Designing a minibinder against yeast Nrd1

This site on Nrd1, a protein from Saccharomyces cerevisiae, mixes water-avoiding side chains with lysines, arginines and a loop of exposed backbone groups. A binder has to cover the nonpolar surface without leaving polar groups stripped of water and short of partners. Every structure and every judgment about binding here comes from computation, not measurement.

Target sequence: MGSSHHHHHHSSGLVPRGSHMDFQNFVATLESFKDLKSGISGSRIKKLTTYALDHIDIESKIISLIIDYSRLCPDSHKLGSLYIIDSIGRAYLDETRSNSNSSSNKPGTCAHAINTLGEVIQELLSDAIAKSNQDHKEKIRMLLDIWDRSGLFQKSYLNAIRSKCFAMDISN

Starting binder, 73 residues: EEEEEEEIESFFRLLRILARRSPIPKEEVELFEDIFENSEDDSEEDLPDFAFWAFIRVLRFFRKILEEEEEEE

In silico complex, binder last:
């Protein structure tokens, strides 16, 4: 008799969390965000991030998927798409700092993943800011501050977005 | 029973000390709070996120107290 809401086995002292997660489950989890009213789920973001850390060798596929989701998701979901990118991107950044000998331009490395995100982040931010309501725009601005402090993306990229997109909200 | 409560309170006292000594940027706390408050999970199996959210609220509470003390100087 399975538990009604504890659909995982309870006695698994040595089994890694997410042992049944595979690439198809990653894709399905990502696609499920469109059905959320807010487009935000902390537990699903953690599942995606855990999978991404466990499968760095396929980072190019993972990164391509989250970029595509950010491009194609509903307007109301743009903020949530950036939260997914933040979680995976900063998790990969932390990996590069824990492993001091990572090659930055080889596919299948965290550094390569971050470079890929950096190539498109201005596009994704401009799109999200343009399509978001004022409350979400403010949260995107907050996210830029986090990225600036963490060093996830080049400061020049973020400053260009601040000048171009948020100057329209300033009455000086 | 009483020992368990003391261990839990000792753990939270340690968290308060760490929060004061390890200043987590305000934007990080607000990000986690926004994710938790807007998270749409259909299952109570996502309750581990509640413990994380409670931790973020504790950190935000102590940072607010510290900021108010600085303004009163």
């Amino acid at each position: 008799m399975g538990s009604s809401h504890h659909h995982h086995h309870h006695s698994s002292g040595l089994v890694p969390r997410g042992s049944h997660m595979d690439f198809q489950n990653f894709v399905a989890t990502l696609e499920s965000f469109k059905d959320l009213k807010s487009g935000i789920s902390g537990s699903r973001i953690k599942k995606l991030t855990t999978y991404a850390l466990d499968h760095i060798d396929i980072e190019s596929k993972i990164i391509s998927l989250i970029i595509d989701y950010s491009r194609l998701c509903p307007d109301s979901h743009k903020l949530g798409s950036l939260y997914i990118i933040d979680s995976i991107g900063r998790a990969y950044l932390d990996e590069t700092r824990s492993n001091s000998n990572s090659s930055s331009n080889k596919p299948g490395t965290c550094a390569h993943a971050i470079n890929t995100l950096g190539e498109v982040i201005q596009e994704l931010l401009s799109d999200a800011i343009a399509k978001s309501n004022q409350d979400h725009k403010e949260k995107i601005r907050m996210l830029l501050d986090i990225w600036d402090r963490s060093g996830l993306f080049q400061k020049s990229y973020l400053n260009a977005i601040r000048s171009k997109c948020f100057a329209m909200d300033i009455s000086n | 029973e009483e020992e368990e409560e003391e261990e839990i309170e000792s753990f939270f006292r340690l968290l308060r000390i760490l929060a004061r000594r390890s200043p987590i940027p305000k934007e990080e706390v607000e990000l986690f709070e926004d994710i938790f408050e807007n998270s749409e999970d259909d299952s109570e199996e996502d309750l581990p996120d509640f413990a994380f959210w409670a931790f973020i609220r504790v950190l935000r509470f102590f940072r607010k107290i510290l900021e108010e003390e600085e303004e009163e100087e």

At the start, the binder's second helix lies across target Y83, M142 and I146, and the loop after it runs beside target residues 36 to 43. Each variant is built on the working design, the best so far, and compared with it. Its edits are kept only if it ranks better.

With L31I, computed binding goes up. Leucine at this second-helix position touches target Y83 and I146, while isoleucine keeps both and also reaches K139, M142 and L143. Branching closer to the backbone apparently fits this largely nonpolar patch more fully. I31 enters the working design.

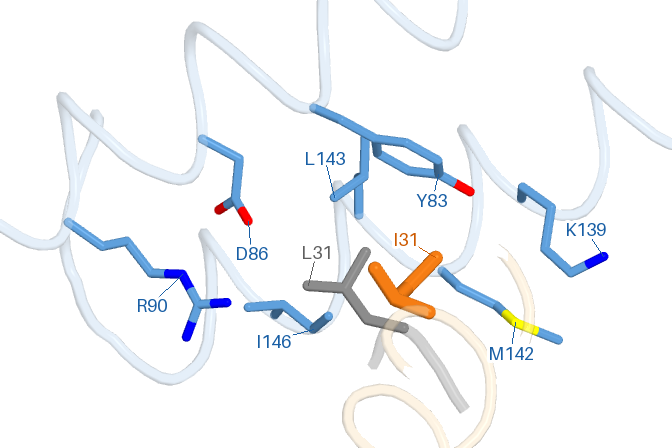
L31I near target Y83, K139, M142, L143 and I146, with the old side chain gray, the new one orange and target residues blue. Dashes in these pictures mark polar contacts in a single prediction; the description keeps to bonds found in a majority of the models.

E30D, I31L, D41E and D46N together leave the ranking about the same. Binder position 30 still touches target M142, and the return to leucine gives up the contacts isoleucine added. The pose shifts, binder E41 makes further hydrogen bonds around target S41 to S43, and binder E45 pairs with target R44. These gains may offset the loss, and the working design stays as it is.

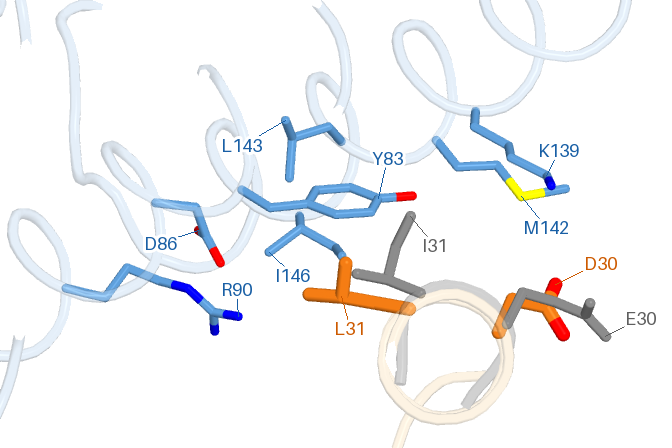
I31L and E30D near target Y83, K139, M142, L143 and I146.

E28N ranks far worse. The second-helix glutamate forms a salt bridge with target R90 and rests against I146, whereas the asparagine variant has no reliably placed complex. Asparagine is a poor helix former and puts a polar amide near nonpolar surface, either of which could contribute.

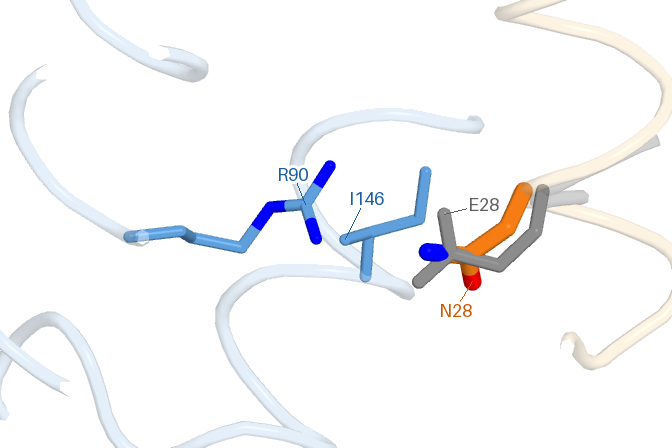
E28N beside target R90 and I146.

The pair E30L and D34R is predicted to weaken binding greatly, and the binder's placement becomes uncertain. In the working design, E30 touches target M142, while D34 hydrogen-bonds to target Y83 and pairs with K139. An arginine facing that lysine is a plausible source of repulsion, though the edits are not tested apart.

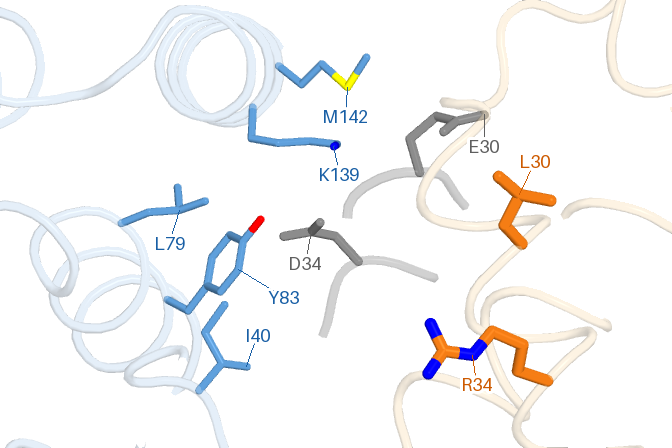
D34R and E30L, laid onto the earlier design's pose, near target Y83, K139 and M142.

D42L makes no appreciable difference to computed binding. Neither side chain at this loop position holds a steady contact with the target. The neighboring binder D41 trades a hydrogen bond to target S43 for a salt bridge with R44, and the edit is not kept.

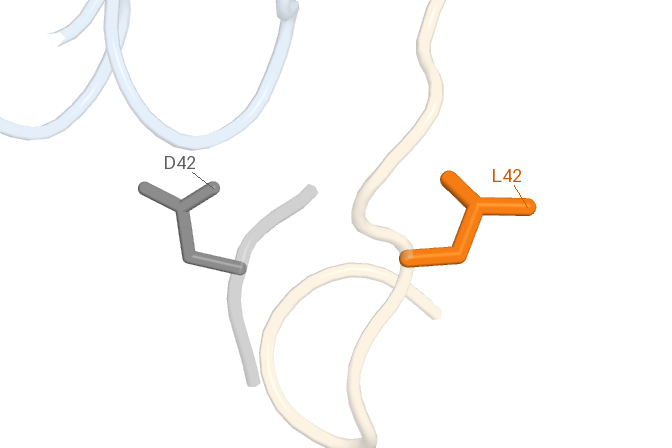
D42L, with the old binder laid onto the new pose and no target residue close enough to draw.

Computed binding goes down with E27G. This second-helix glutamate lies against target M142, D145 and I146 and pairs with R149, although it also sits near the like charge of D145. Glycine only grazes I146. Uncovering that surface, and perhaps loosening the helix, seems to cost more than relieving the repulsion returns.

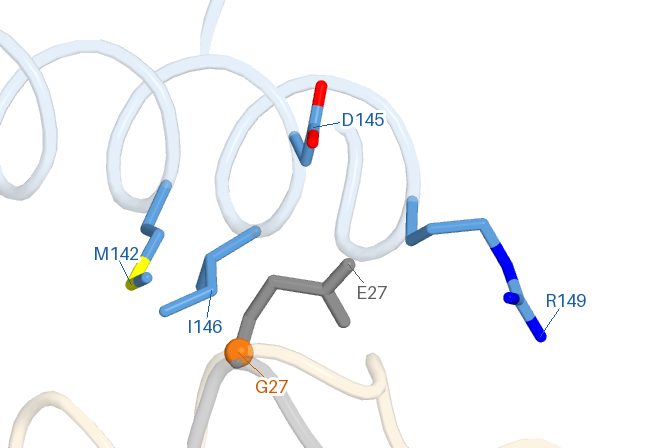
E27G beside target M142, D145, I146 and R149.

A variant with I31Y, N38I and D46L ranks far worse and yields no trustworthy pose. Tyrosine may be too bulky for the space binder I31 fills between target Y83 and I146. However, the variant also replaces N38, which sits by target S38 and I40, and the third-helix D46 near target S43, so the cause is unresolved.

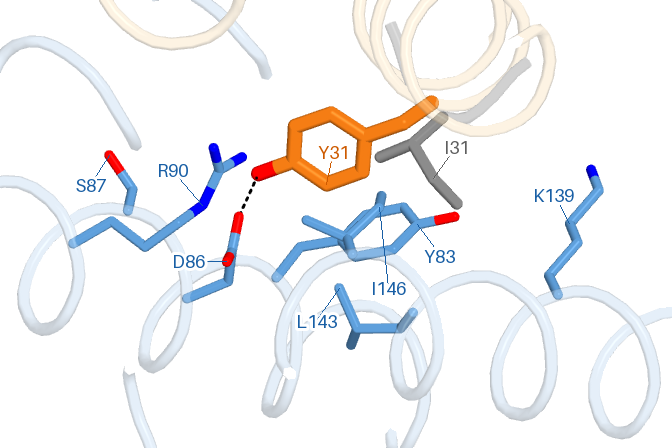
I31Y near target Y83, K139, L143 and I146.

N38K leaves computed binding essentially level. At the end of the second helix, lysine keeps the backbone hydrogen bond to target S38 and the contact with I40, and adds a salt bridge to D135. Binder D34 meanwhile loses its salt bridge to target K139 and its packing against Y83. One ion pair appears to replace another, and N38 stays.

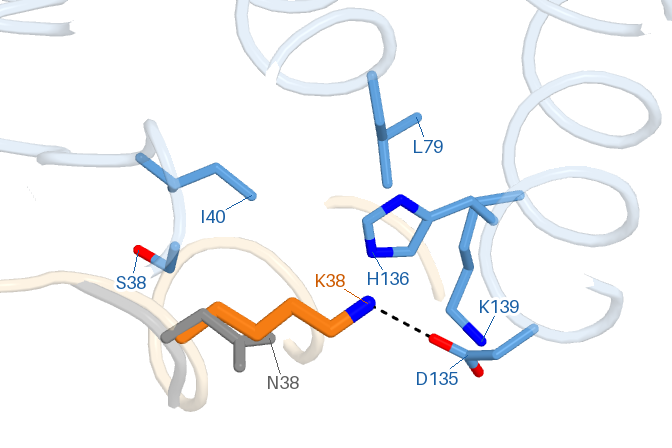
N38K near target S38, I40, D135 and K139.

Combining D34E with D42I sends computed binding down sharply, leaving no dependable model of the complex. Since binder position 42 has already tolerated leucine, suspicion falls on D34E. Glutamate keeps the charge but is one carbon longer, which may spoil the geometry toward target Y83 and K139.

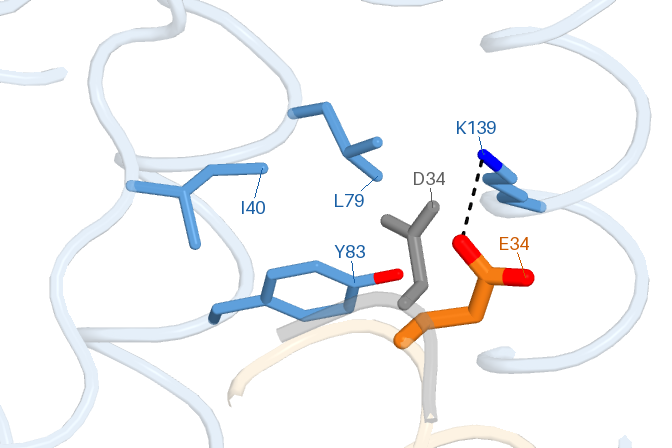
D34E near target I40, L79, Y83 and K139.

E28A is predicted to strengthen binding. Alanine gives up the salt bridge to target R90 but still touches I146. The pose shifts, bringing binder F50 against target G42 and binder D46 closer to target S43, while binder E27 loses its pairing with R149. The R90 bridge therefore looks dispensable, and the asparagine result probably reflects asparagine itself. A small, nonpolar helix former may let the binder settle better. A28 is carried forward.

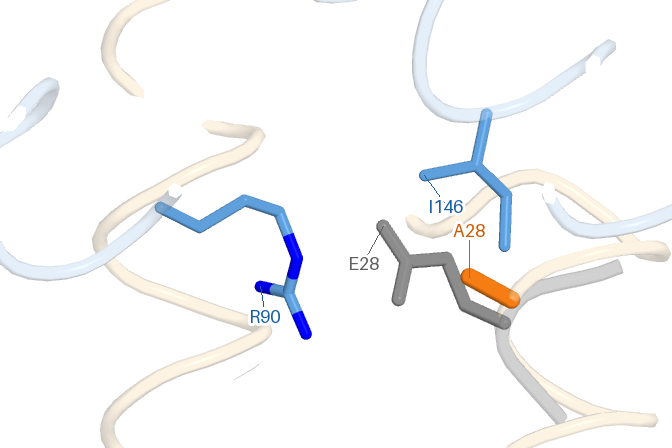
E28A beside target R90 and I146.

The third-helix edits F52R, K64I and E68Q rank better as a set. Position 52 has no steady target contact either way. I64 replaces a hydrogen bond to target S98 with light contact at D94 and R97, and Q68 brushes R149. Binder F61 moves from target R90 and L93 to I146, and binder R57 meets target S87. The gain may come from this reseating of the helix, but no single edit can be credited. All three are kept.

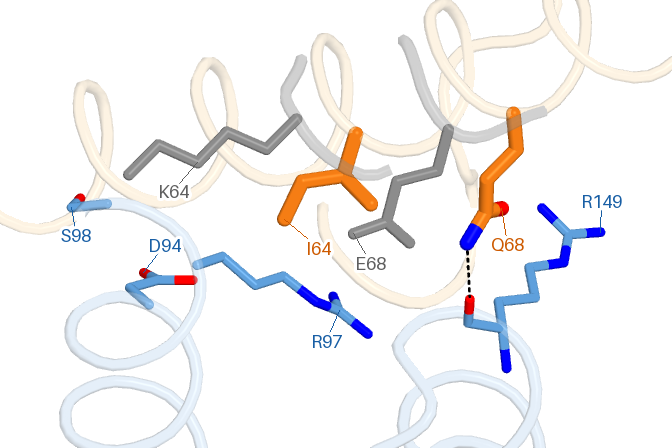
K64I and E68Q near target D94, R97, S98 and R149.

D34Q, D42Q, F50H and W53L together rank far worse, and the binder cannot be placed with confidence. The edits remove the charges that pair binder D34 with target K139 and, in the current pose, binder D42 with target R44. They also replace the third-helix rings covering target G42, K46 and T49. Any of these losses could matter.

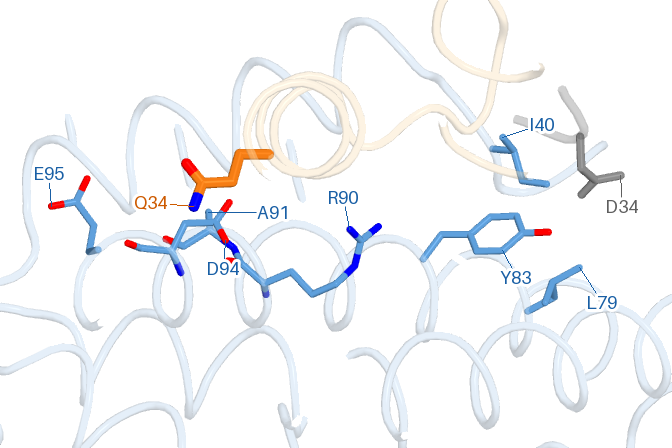
D34Q, laid onto the earlier design's pose, with target residues including I40, L79 and Y83.

With E40Q and W53F, computed binding falls. Glutamine keeps most of the binder loop's contacts with target L36 to I40, though a backbone hydrogen bond to target S41 is lost. Phenylalanine still lies against target K46 and T49, and binder I35 loses touch with target I45. The contacts change too little to explain the drop clearly, but a neutral amide accepts hydrogen bonds less strongly than a carboxylate, and the smaller ring covers less surface.

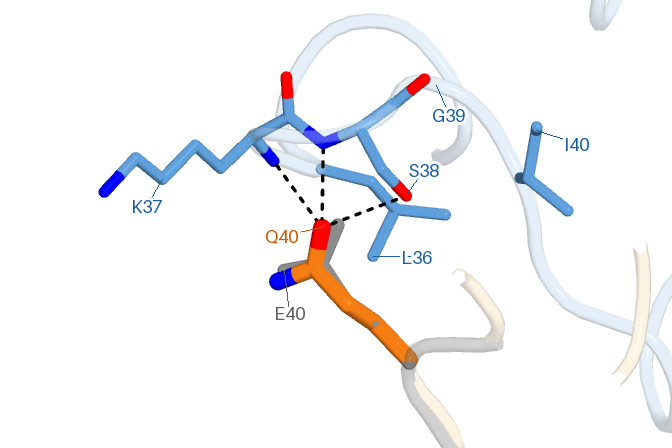
E40Q beside target L36, K37, S38, G39 and I40.

P25T with D42N is predicted to strengthen binding. Both new residues lack steady target contacts, so proline's slight touch on target R149 and aspartate's salt bridge to R44 disappear. Binder I24, however, now lies against target D145, I146 and R149. Removing proline may let the start of the second helix adjust, though neither edit is isolated. Both join the working design.

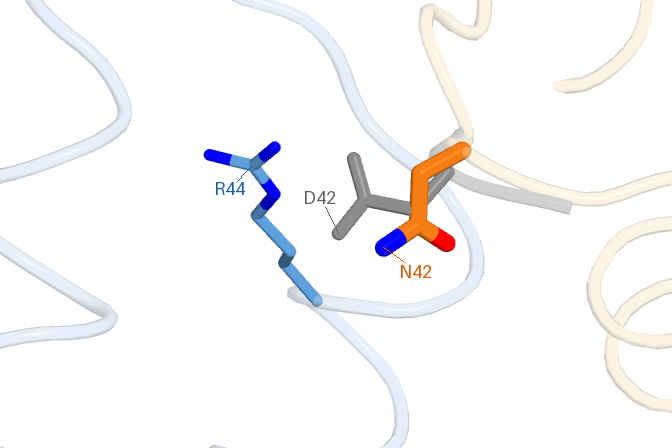
D42N near target R44.

I24D and I35Y rank far worse together. Aspartate forms a salt bridge with target R149 but leaves D145 and I146. Tyrosine, in the second helix, exchanges contact with target I40 for I45 and hydrogen-bonds to D86 and the backbone of Y83. Meanwhile binder E40 loses hydrogen bonds to target S38 and I40. The new polar contacts do not appear to make up for the lost packing and the loosened loop.

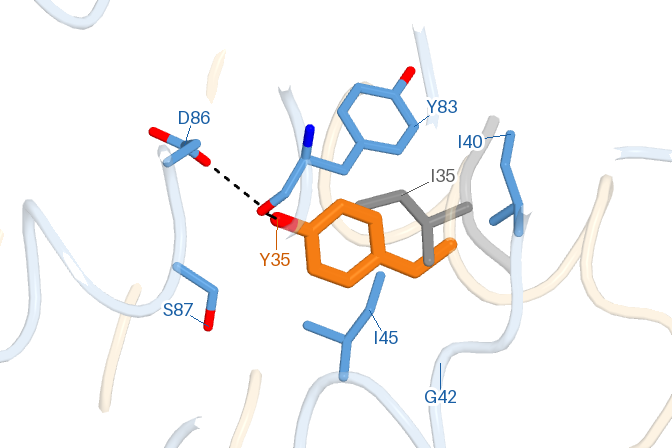
I35Y near target I40, I45, Y83 and D86.

Computed binding goes up with E1N, I24G, E27P and I65V. Binder N1 stays away from the target, V65 keeps isoleucine's contact with target R149, and G24 only skims that arginine. Proline at 27 drops a salt bridge that glutamate has by now formed with target R141, but it covers M142, D145 and I146 with no like charge beside D145. Unlike glycine there, it offers nonpolar surface, and proline is often tolerated near the start of a helix. That is a plausible source of the gain, though the four edits are tested, and kept, only as a group.

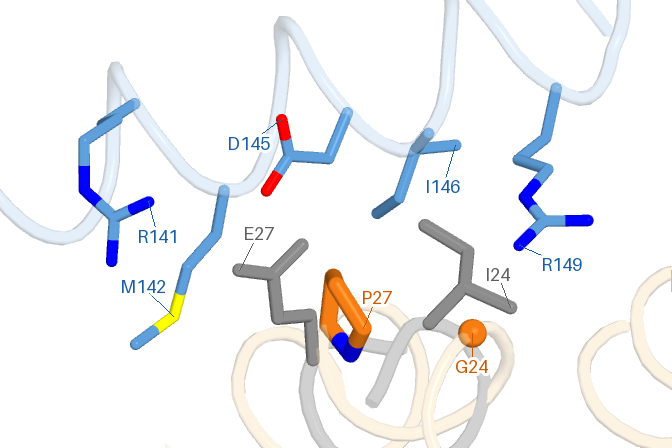
E27P and I24G near target R141, M142, D145, I146 and R149.

This last variant is the best overall. It ranks far better than the start, and its interface is predicted with confidence.

Final binder: NEEEEEEIESFFRLLRILARRSPGTKPAVEIFEDIFENSEDNSEEDLPDFARWAFIRVLRFFRIVLEQEEEEE

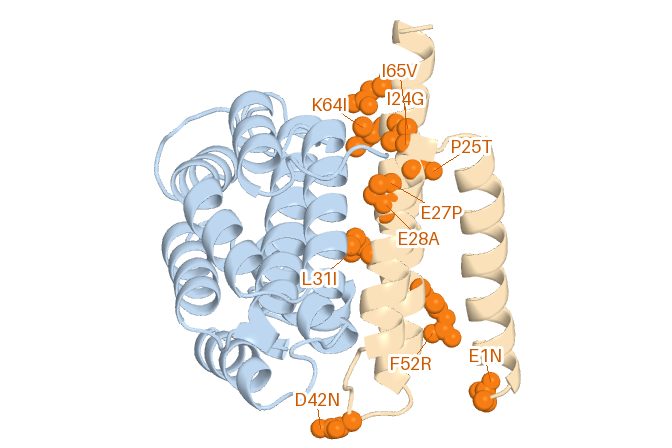
The final complex, with the target pale blue, the binder pale orange and side chains that differ from the start as orange spheres.

The predictions favor a binder that closely covers target Y83, M142, L143 and I146. In the second helix, that means isoleucine at 31, alanine at 28 rather than glutamate or asparagine, and a side chain at 27 that supplies nonpolar contact, as proline does and glycine cannot. Aspartate looks safest at 34, hydrogen-bonded to target Y83: every variant replacing it ranks far worse, though always with other edits present.

The favored design also keeps binder S39, E40 and D41 hydrogen-bonded along target K37 to S43, while binder position 42 is tolerant. In the third helix, aromatic F50 and W53 cover target G42, K46 and T49, R57 hydrogen-bonds to target S87, and F61, V65 and Q68 gather around target R149. The predictions suggest avoiding tyrosine at binder 31 or 35, although neither is tested alone, and give little reason to pursue salt bridges at the expense of fit.